Mutating an antibody Fv against an Aeromonas hydrophila RelE/ParE family toxin

The target was a RelE/ParE family toxin from a type II toxin-antitoxin system of Aeromonas hydrophila: MFNVSITQTAIECALDIEAFNTPKLGQDKAQALAESLLDDAEEHLSENPMRFRVCPSLASFGVVIRERIDDRRYRTLFSVDEVKGSVEVLLILHERQDIQGALTRHLLSYKLE

The starting binder was this antibody Fv: VH: EVQLQESGAELMKPGASVKISCKATGYTFTKHYMEWIKQRPGHSLEWIGEIDPDNGKAYYNEKVKGKVTFTADASSNTAYMQLSSLTSEDSAVYYCARQRSRGGYWGQGTTLTVSS VL: DIELTQSPATLSVTPGDSVSLSCRASQSVEANLHWYQQKSHESPRLLIKYAAIRVSGIPSRFSGSGSGTDFTLSINSVETEDFGVYFCQQSYDKPYTFGGGTKLDIK

Folding the sequences together gives this model.
């Protein structure tokens, strides 16, 4: 199994999702949603993470970041280091969110140009 | 419901070996790492290492090198930790834990007492 | 190894007080920092995972903040059931490590 770590940006994404959903779901259910997104990422990405495709919209910019889309339509963006046996979760977004906008808002280390 | 049930307390003499068990229920045993943690009286928690129950691959904290061996039996959903060449410094409570992926599950702890 | 330093070592409070417990990492662990409570003769109980995500069933008076190297567990209006020892733990890099603990005592 791979060691899955969560970036500061990915936690910020989860907290944004919680905040966005709190008016509709209530605090408890919105928190449970955020928790489940992180738990699901760790569970599903620790085992054979290379089975998930490279994100097509980022691949067109020369960026090799993989994606998992769950049945609730949340997209988890992650990188894999096969040598170290590690996965880094970079972003968690609803499928309708702009990936480039999310990277600009949360990650300045990626080259989006 | 996830449960981790450890074997009972052990009273051992120096130089002996002991094997502590951790039976997992309520989840797919081979899909989650099993971790082992040591706590000496009045001390903090010390991560000993982990085992992947699917393939038996283990990672050990270097501080326990040569002291500890992890095994897992998928047919019984049981993880094991063997400690060898016991000394008084091995007297502690030993926990098994599942911390990754819907984590936070700990065994009840196995108290090991090594007395001369 | 990533060292976690918790402060203060002991914190004496009256029920109803609000407190903050500090955990400092020797290098960045990003958000891979978790908080546990341990009461006498019990297994540790996970309170907060990934610095800020409260575990389901944990009272809302517990919250976590921070990232990188500086982390805080906050308890708003301490209750008598909250006394015990609090540990931070990092899962960024192996070997995983725990802080030395902060003991929360009744004053």

The site ran from the target's M1 through its N3 to I6 strand and onto neighboring helices. Target I6, I11, L15 and L38 formed a hydrophobic patch beside an acidic stretch of E35, D39, E42 and E43. The light chain covered the strand and the patch, while the heavy chain reached target M1 and the acidic stretch.

All structures were computed, and each effect reflects a model's assessment of the interface, not a measurement. Numbering is sequential along each chain.

The first step was light-chain E30R+S91D. E30 had contacted target T7 and the Q8 backbone, near the like charge of target E88, while S91 had grazed target N3. With both in place, the binder was predicted to underperform the starting design, which remained the current lead. R30 made a salt bridge to target E88, but D91 found no steady partner and light-chain Y96 lost its hydrogen bond to target N3. Disturbance along the strand may have outweighed the new charge pair.

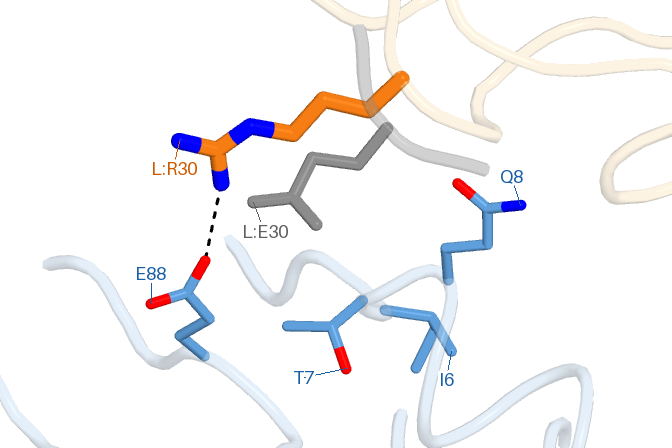
Light-chain E30R near target I6, T7, Q8 and E88, with the old side chain gray, the new one orange and target residues blue. Throughout, dashed lines are the polar contacts of just the one model drawn; the text counts only contacts that most of the models share.

Light-chain S56N replaced a serine that hydrogen-bonded to target E35 through both backbone and side chain. Grafting it onto the current lead left the predicted grip about the same, and it was not kept. Only the backbone bond survived, suggesting that the hydroxyl added little.

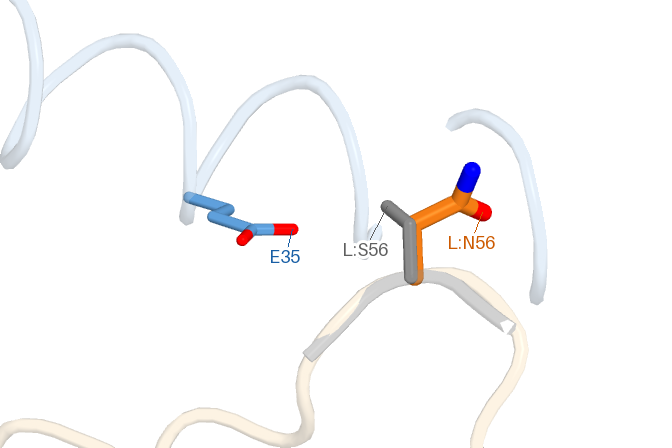
Light-chain S56N beside target E35.

Next came light-chain Y50K+A52G in CDR-L2. Y50 had lain against target I6, I11 and L38 and hydrogen-bonded to E42; A52 had brushed target L15. This binder was expected to bind less avidly than the current lead. K50 formed a salt bridge with target E42 but lost L38, and G52 stayed marginal. Poorer cover of the patch or a more flexible loop could have been responsible.

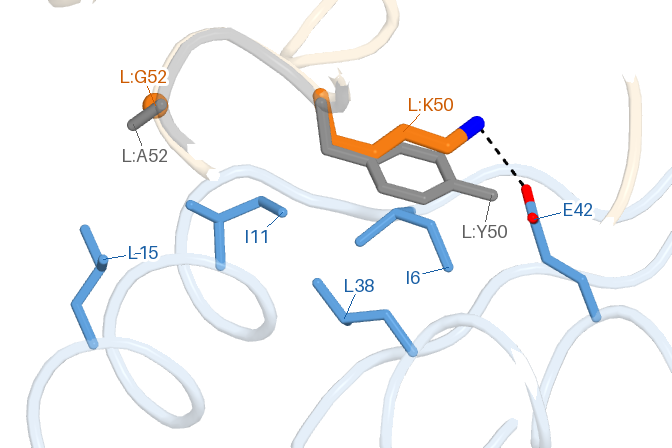
Light-chain Y50K+A52G with target I6, I11, L15, L38 and E42.

Heavy-chain D52N changed a CDR-H2 aspartate that rested on target M1 and hydrogen-bonded to its backbone. With it in place, the binder was predicted to outbind the current lead, and the mutation was carried forward. N52 still touched target M1 but lacked the bond, so the contacts did not explain the gain. Shedding a negative charge near an acidic target may have helped.

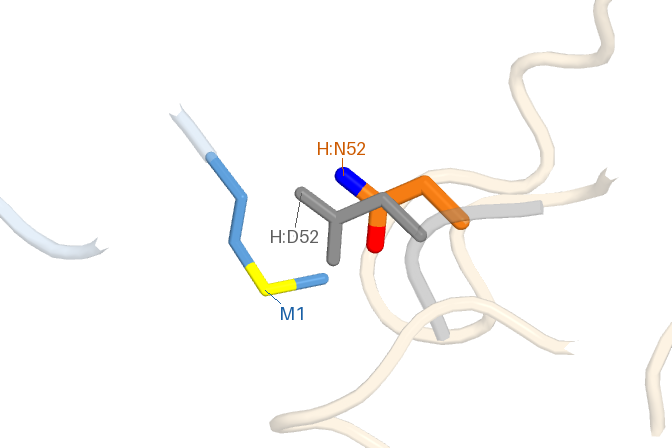
Heavy-chain D52N beside target M1.

The following step was heavy-chain R102Q + light-chain D93S. R102 had leaned on target D39 and formed a salt bridge with E43, while D93 had just reached target K84. The pair loosened the modelled grip and was dropped. Q102 made only a backbone hydrogen bond to target D39, S93 had no steady contact, and heavy-chain S101 lost its bond to target E42. Either lost charge might have mattered.

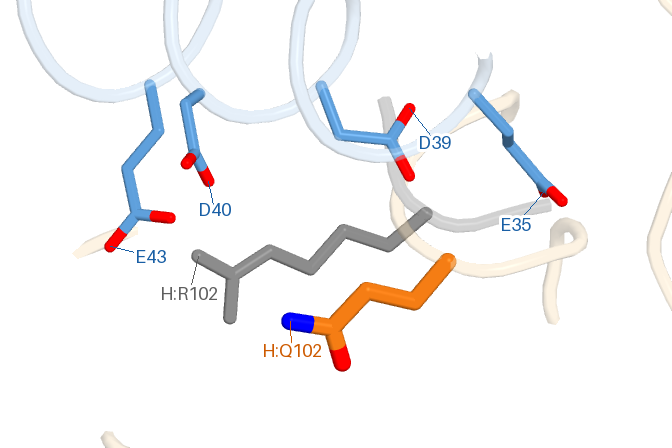
Heavy-chain R102Q with target E35, D39, D40 and E43.

Heavy-chain S101D+R102G altered the same CDR-H3 arginine and its neighbor, which sat against target E42 and bonded to it through the backbone. The prediction was for less avid binding than the current lead's. G102 made a backbone bond to target D39 and heavy-chain R100 gained a salt bridge to target E42, but D101 lay close to target D39 and E43. Repulsion was a plausible cause, though not separable from the arginine's removal.

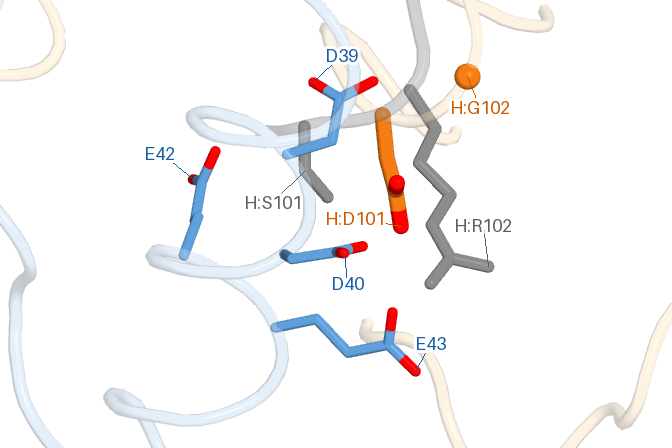
Heavy-chain S101D+R102G with target D39, D40, E42 and E43.

Light-chain S91Y replaced the CDR-L3 serine that grazed target N3. With the tyrosine in place, the binder fell behind the current lead in the prediction. Y91 made no lasting target contact, and light-chain A31 lost its backbone hydrogen bond to target I6. The large ring probably shifted the neighboring loops against the strand.

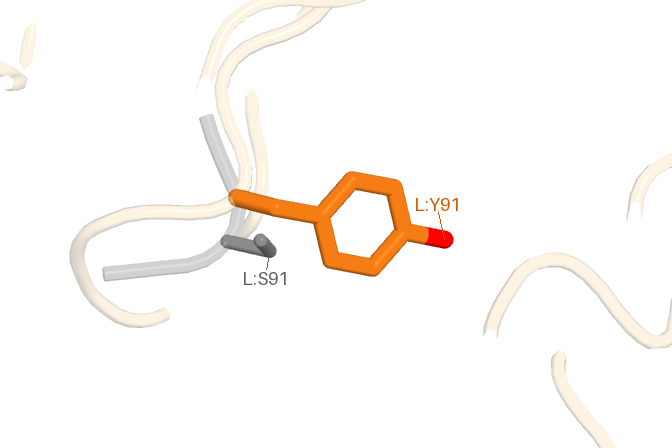
Close-up of light-chain S91Y.

Light-chain D93K reversed the charge of the residue at the fringe of target K84. Grafted onto the current lead, it weakened the computed grip and was set aside. K93 had no steady contact, and nothing else changed. Since both variants lacking this aspartate fared worse, a loose attraction to target K84 may have been useful.

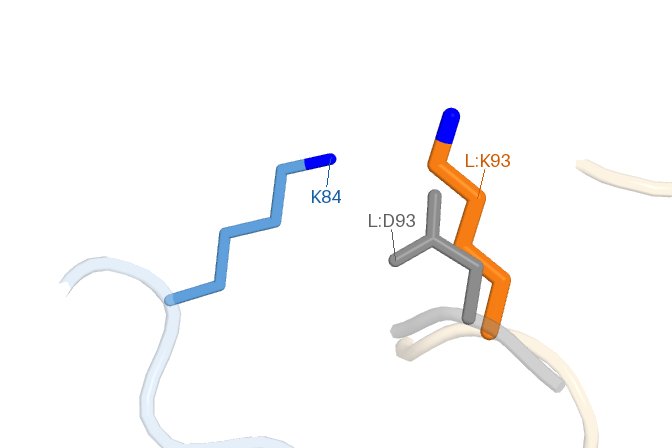
Light-chain D93K near target K84.

Then came heavy-chain R100S + light-chain R54N. R100 had only skimmed target F2 and E42, while R54 lay against target Q31 with a backbone hydrogen bond to it. This binder was expected to bind far less avidly than the current lead. Both new residues made only glancing contact, and light-chain E30 and A31 lost their bonds to the backbone of target Q8 and I6. Such distant losses suggested that the whole Fv had shifted.

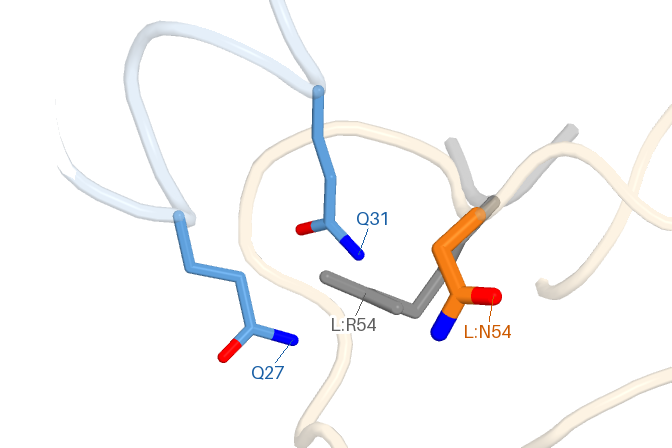
Light-chain R54N with target Q27 and Q31.

Light-chain R54N was then tried alone, again replacing the arginine against target Q31. The binder appeared to match the current lead in predicted binding, and the lead stood. N54 kept the backbone bond, heavy-chain Y33 and N52 gained bonds to target E47, and heavy-chain R100 paired with target E42. The previous large loss therefore probably came from heavy-chain R100S or from the combination.

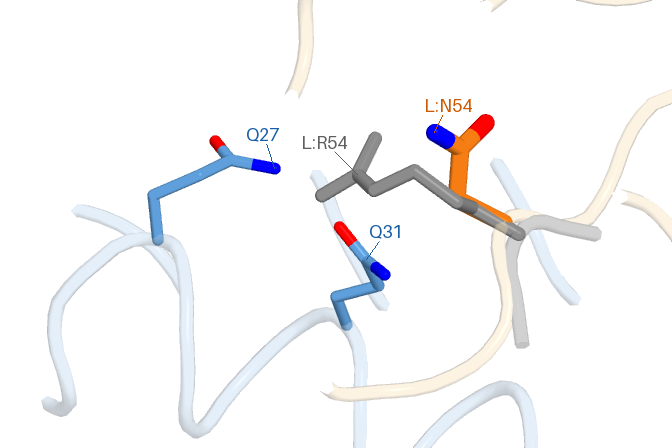
Light-chain R54N beside target Q27 and Q31.

Heavy-chain S101A took the hydroxyl off the serine that contacted target E42. This left the modelled grip essentially unchanged and was not adopted. A101 only brushed target D39 and E42, while light-chain K94 gained contact with target N3. The serine's contacts seemed dispensable when the replacement was small and neutral.

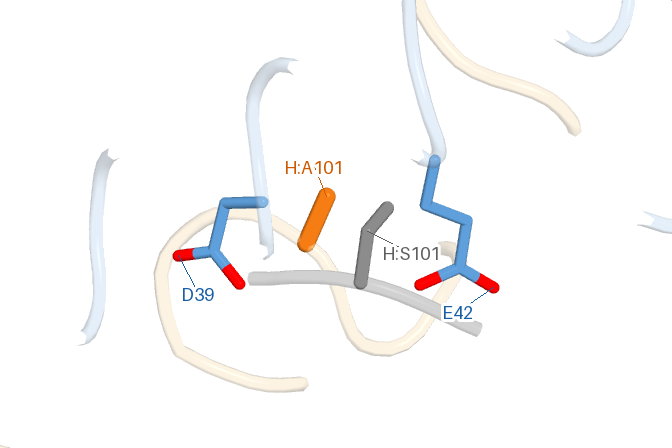
Heavy-chain S101A with target D39 and E42.

Light-chain A51L enlarged a CDR-L2 residue that had no steady target contact. The resulting binder was predicted to bind more avidly and became the current lead. L51 itself only grazed target Q8, but light-chain A31 and Y92 settled against target I6 and S5, respectively. Light-chain S56 and S67 each lost a hydrogen bond. The benefit was probably indirect, through better seating on the strand.

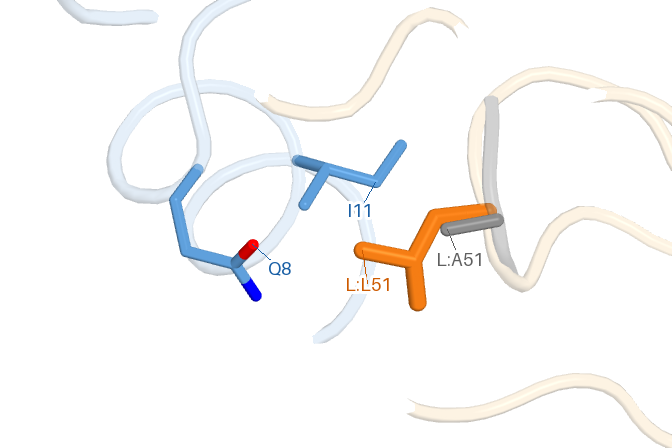
Light-chain A51L with target Q8 and I11.

Light-chain V55I lengthened a side chain in faint contact with target Q31 and E35. With it in place, the binder was computed to be about level with the current lead, so valine stayed. I55 was just as peripheral, which may explain the tie, although light-chain S56 regained its backbone bond to target E35.

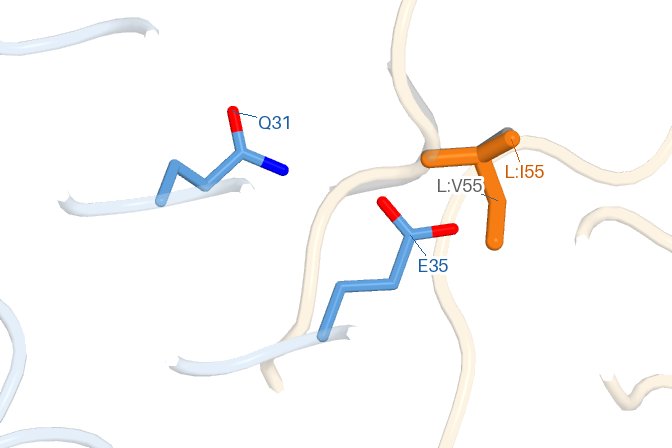
Light-chain V55I with target Q31 and E35.

Heavy-chain Y33Q+R102H followed. Y33 had rested on target M1, and R102 had held target D39 through packing and a backbone bond, with salt bridges to target D40 and E43. Grafting the pair on improved the predicted grip, making this the current lead. Q33 still touched target M1, and H102 kept only the backbone bond. Light-chain N32, S56 and S91 gained hydrogen bonds to target S5, E35 and N3, respectively. Better light-chain seating may have outweighed the lost salt bridges, but neither mutation could be credited alone.

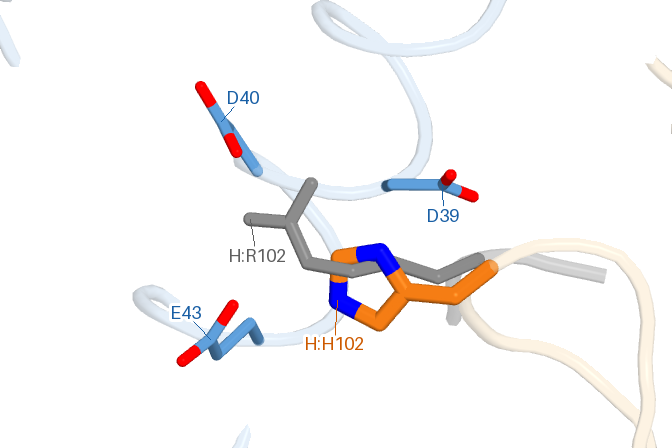
Heavy-chain R102H with target D39, D40 and E43.

Light-chain S91T added a methyl group to the serine whose backbone now bonded to target N3. The binder was expected to bind about as avidly as the current lead, which was retained. T91 merely grazed target N3, so this position apparently tolerated a small, neutral substitute even without that bond.

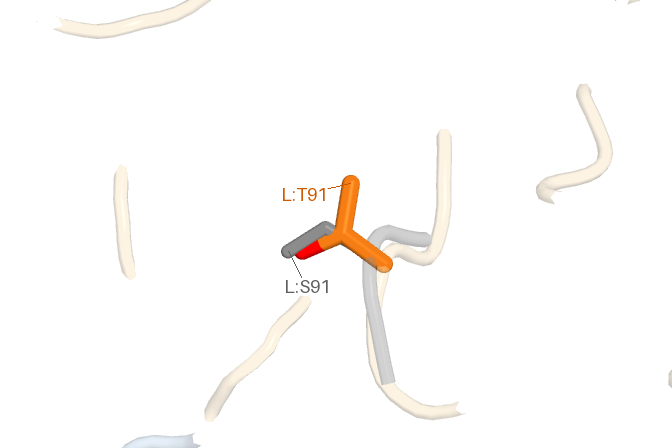
Close-up of light-chain S91T.

In light-chain N32L+L51Q, the asparagine had lain against target S5 and I6 and hydrogen-bonded to both, while the leucine had skimmed target Q8 and I11. With these mutations, the binder was predicted to fall far short of the current lead. L32 scarcely reached target I6 and I11, and Q51 had no steady contact. Light-chain E30 lost target T7 and Q8, and heavy-chain R100 lost its salt bridge to target E42. Leucine's side chain cannot hydrogen-bond to a strand, a likely cause, though L51Q may have contributed.

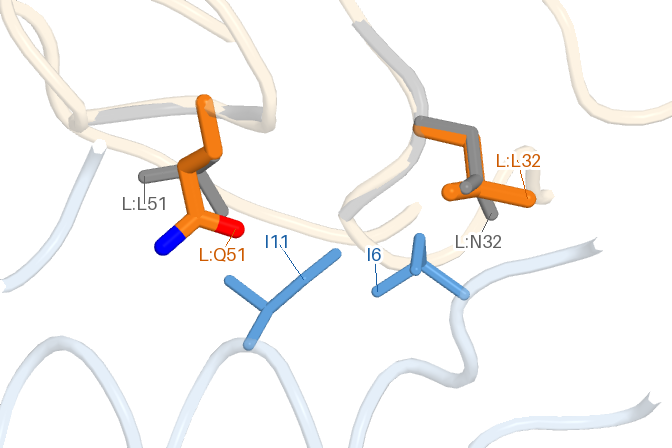
Light-chain N32L+L51Q with target I6 and I11, the old binder laid onto the new pose.

Light-chain Y50V replaced the ring that covered target I6 and L38 and hydrogen-bonded to E42. Grafting it on left the computed grip about the same, and tyrosine stayed. V50 contacted target I6, I11 and L38 without the E42 bond, suggesting that hydrophobic cover mattered more here than the hydroxyl.

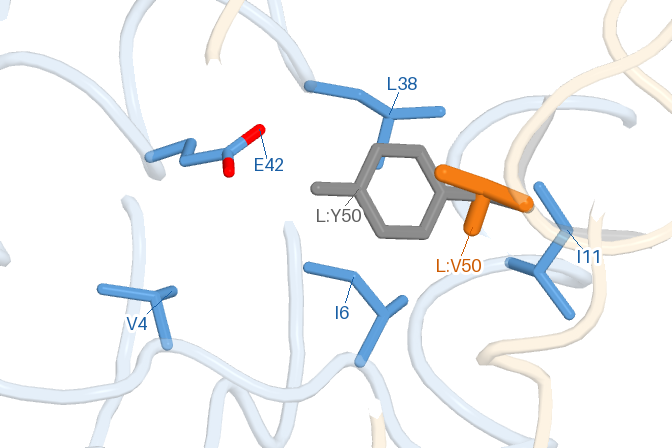
Light-chain Y50V with target V4, I6, I11, L38 and E42.

The best design carried heavy-chain Y33Q+D52N+R102H and light-chain A51L, had a confidently modelled interface, and was predicted to bind far better than the start: VH: EVQLQESGAELMKPGASVKISCKATGYTFTKHQMEWIKQRPGHSLEWIGEINPDNGKAYYNEKVKGKVTFTADASSNTAYMQLSSLTSEDSAVYYCARQRSHGGYWGQGTTLTVSS VL: DIELTQSPATLSVTPGDSVSLSCRASQSVEANLHWYQQKSHESPRLLIKYLAIRVSGIPSRFSGSGSGTDFTLSINSVETEDFGVYFCQQSYDKPYTFGGGTKLDIK

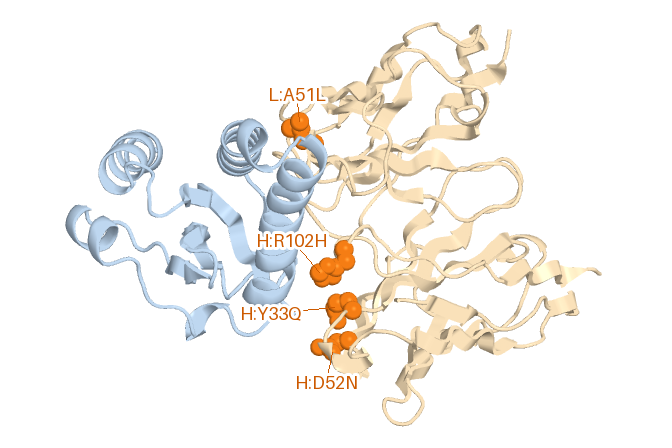
The final complex, with the target pale blue, the binder pale orange and side chains that differ from the start as orange spheres.

The predictions favored a light chain seated closely on the target's N3 to I6 strand. That meant a hydrogen-bonding side chain at light-chain 32, backbone pairing from light-chain A31, and a small, neutral residue at light-chain 91. The hydrophobic patch suited nonpolar cover from light-chain I53 and tyrosine or valine at light-chain 50, with leucine favored next door at 51. Light-chain K49 paired with target E35 and D39, though it was never varied.

On the heavy chain, the predictions favored asparagine over aspartate at 52, glutamine at 33 together with histidine at 102, and probably arginine at 100 facing target E42. They argued against an acid at heavy-chain 101, bulk at light-chain 91 and loss of light-chain N32 or D93, although some of that evidence came from paired mutations. Extra salt bridges were no guarantee of a predicted gain, and both of the largest losses came with broken hydrogen bonds to the target's backbone at I6 and Q8.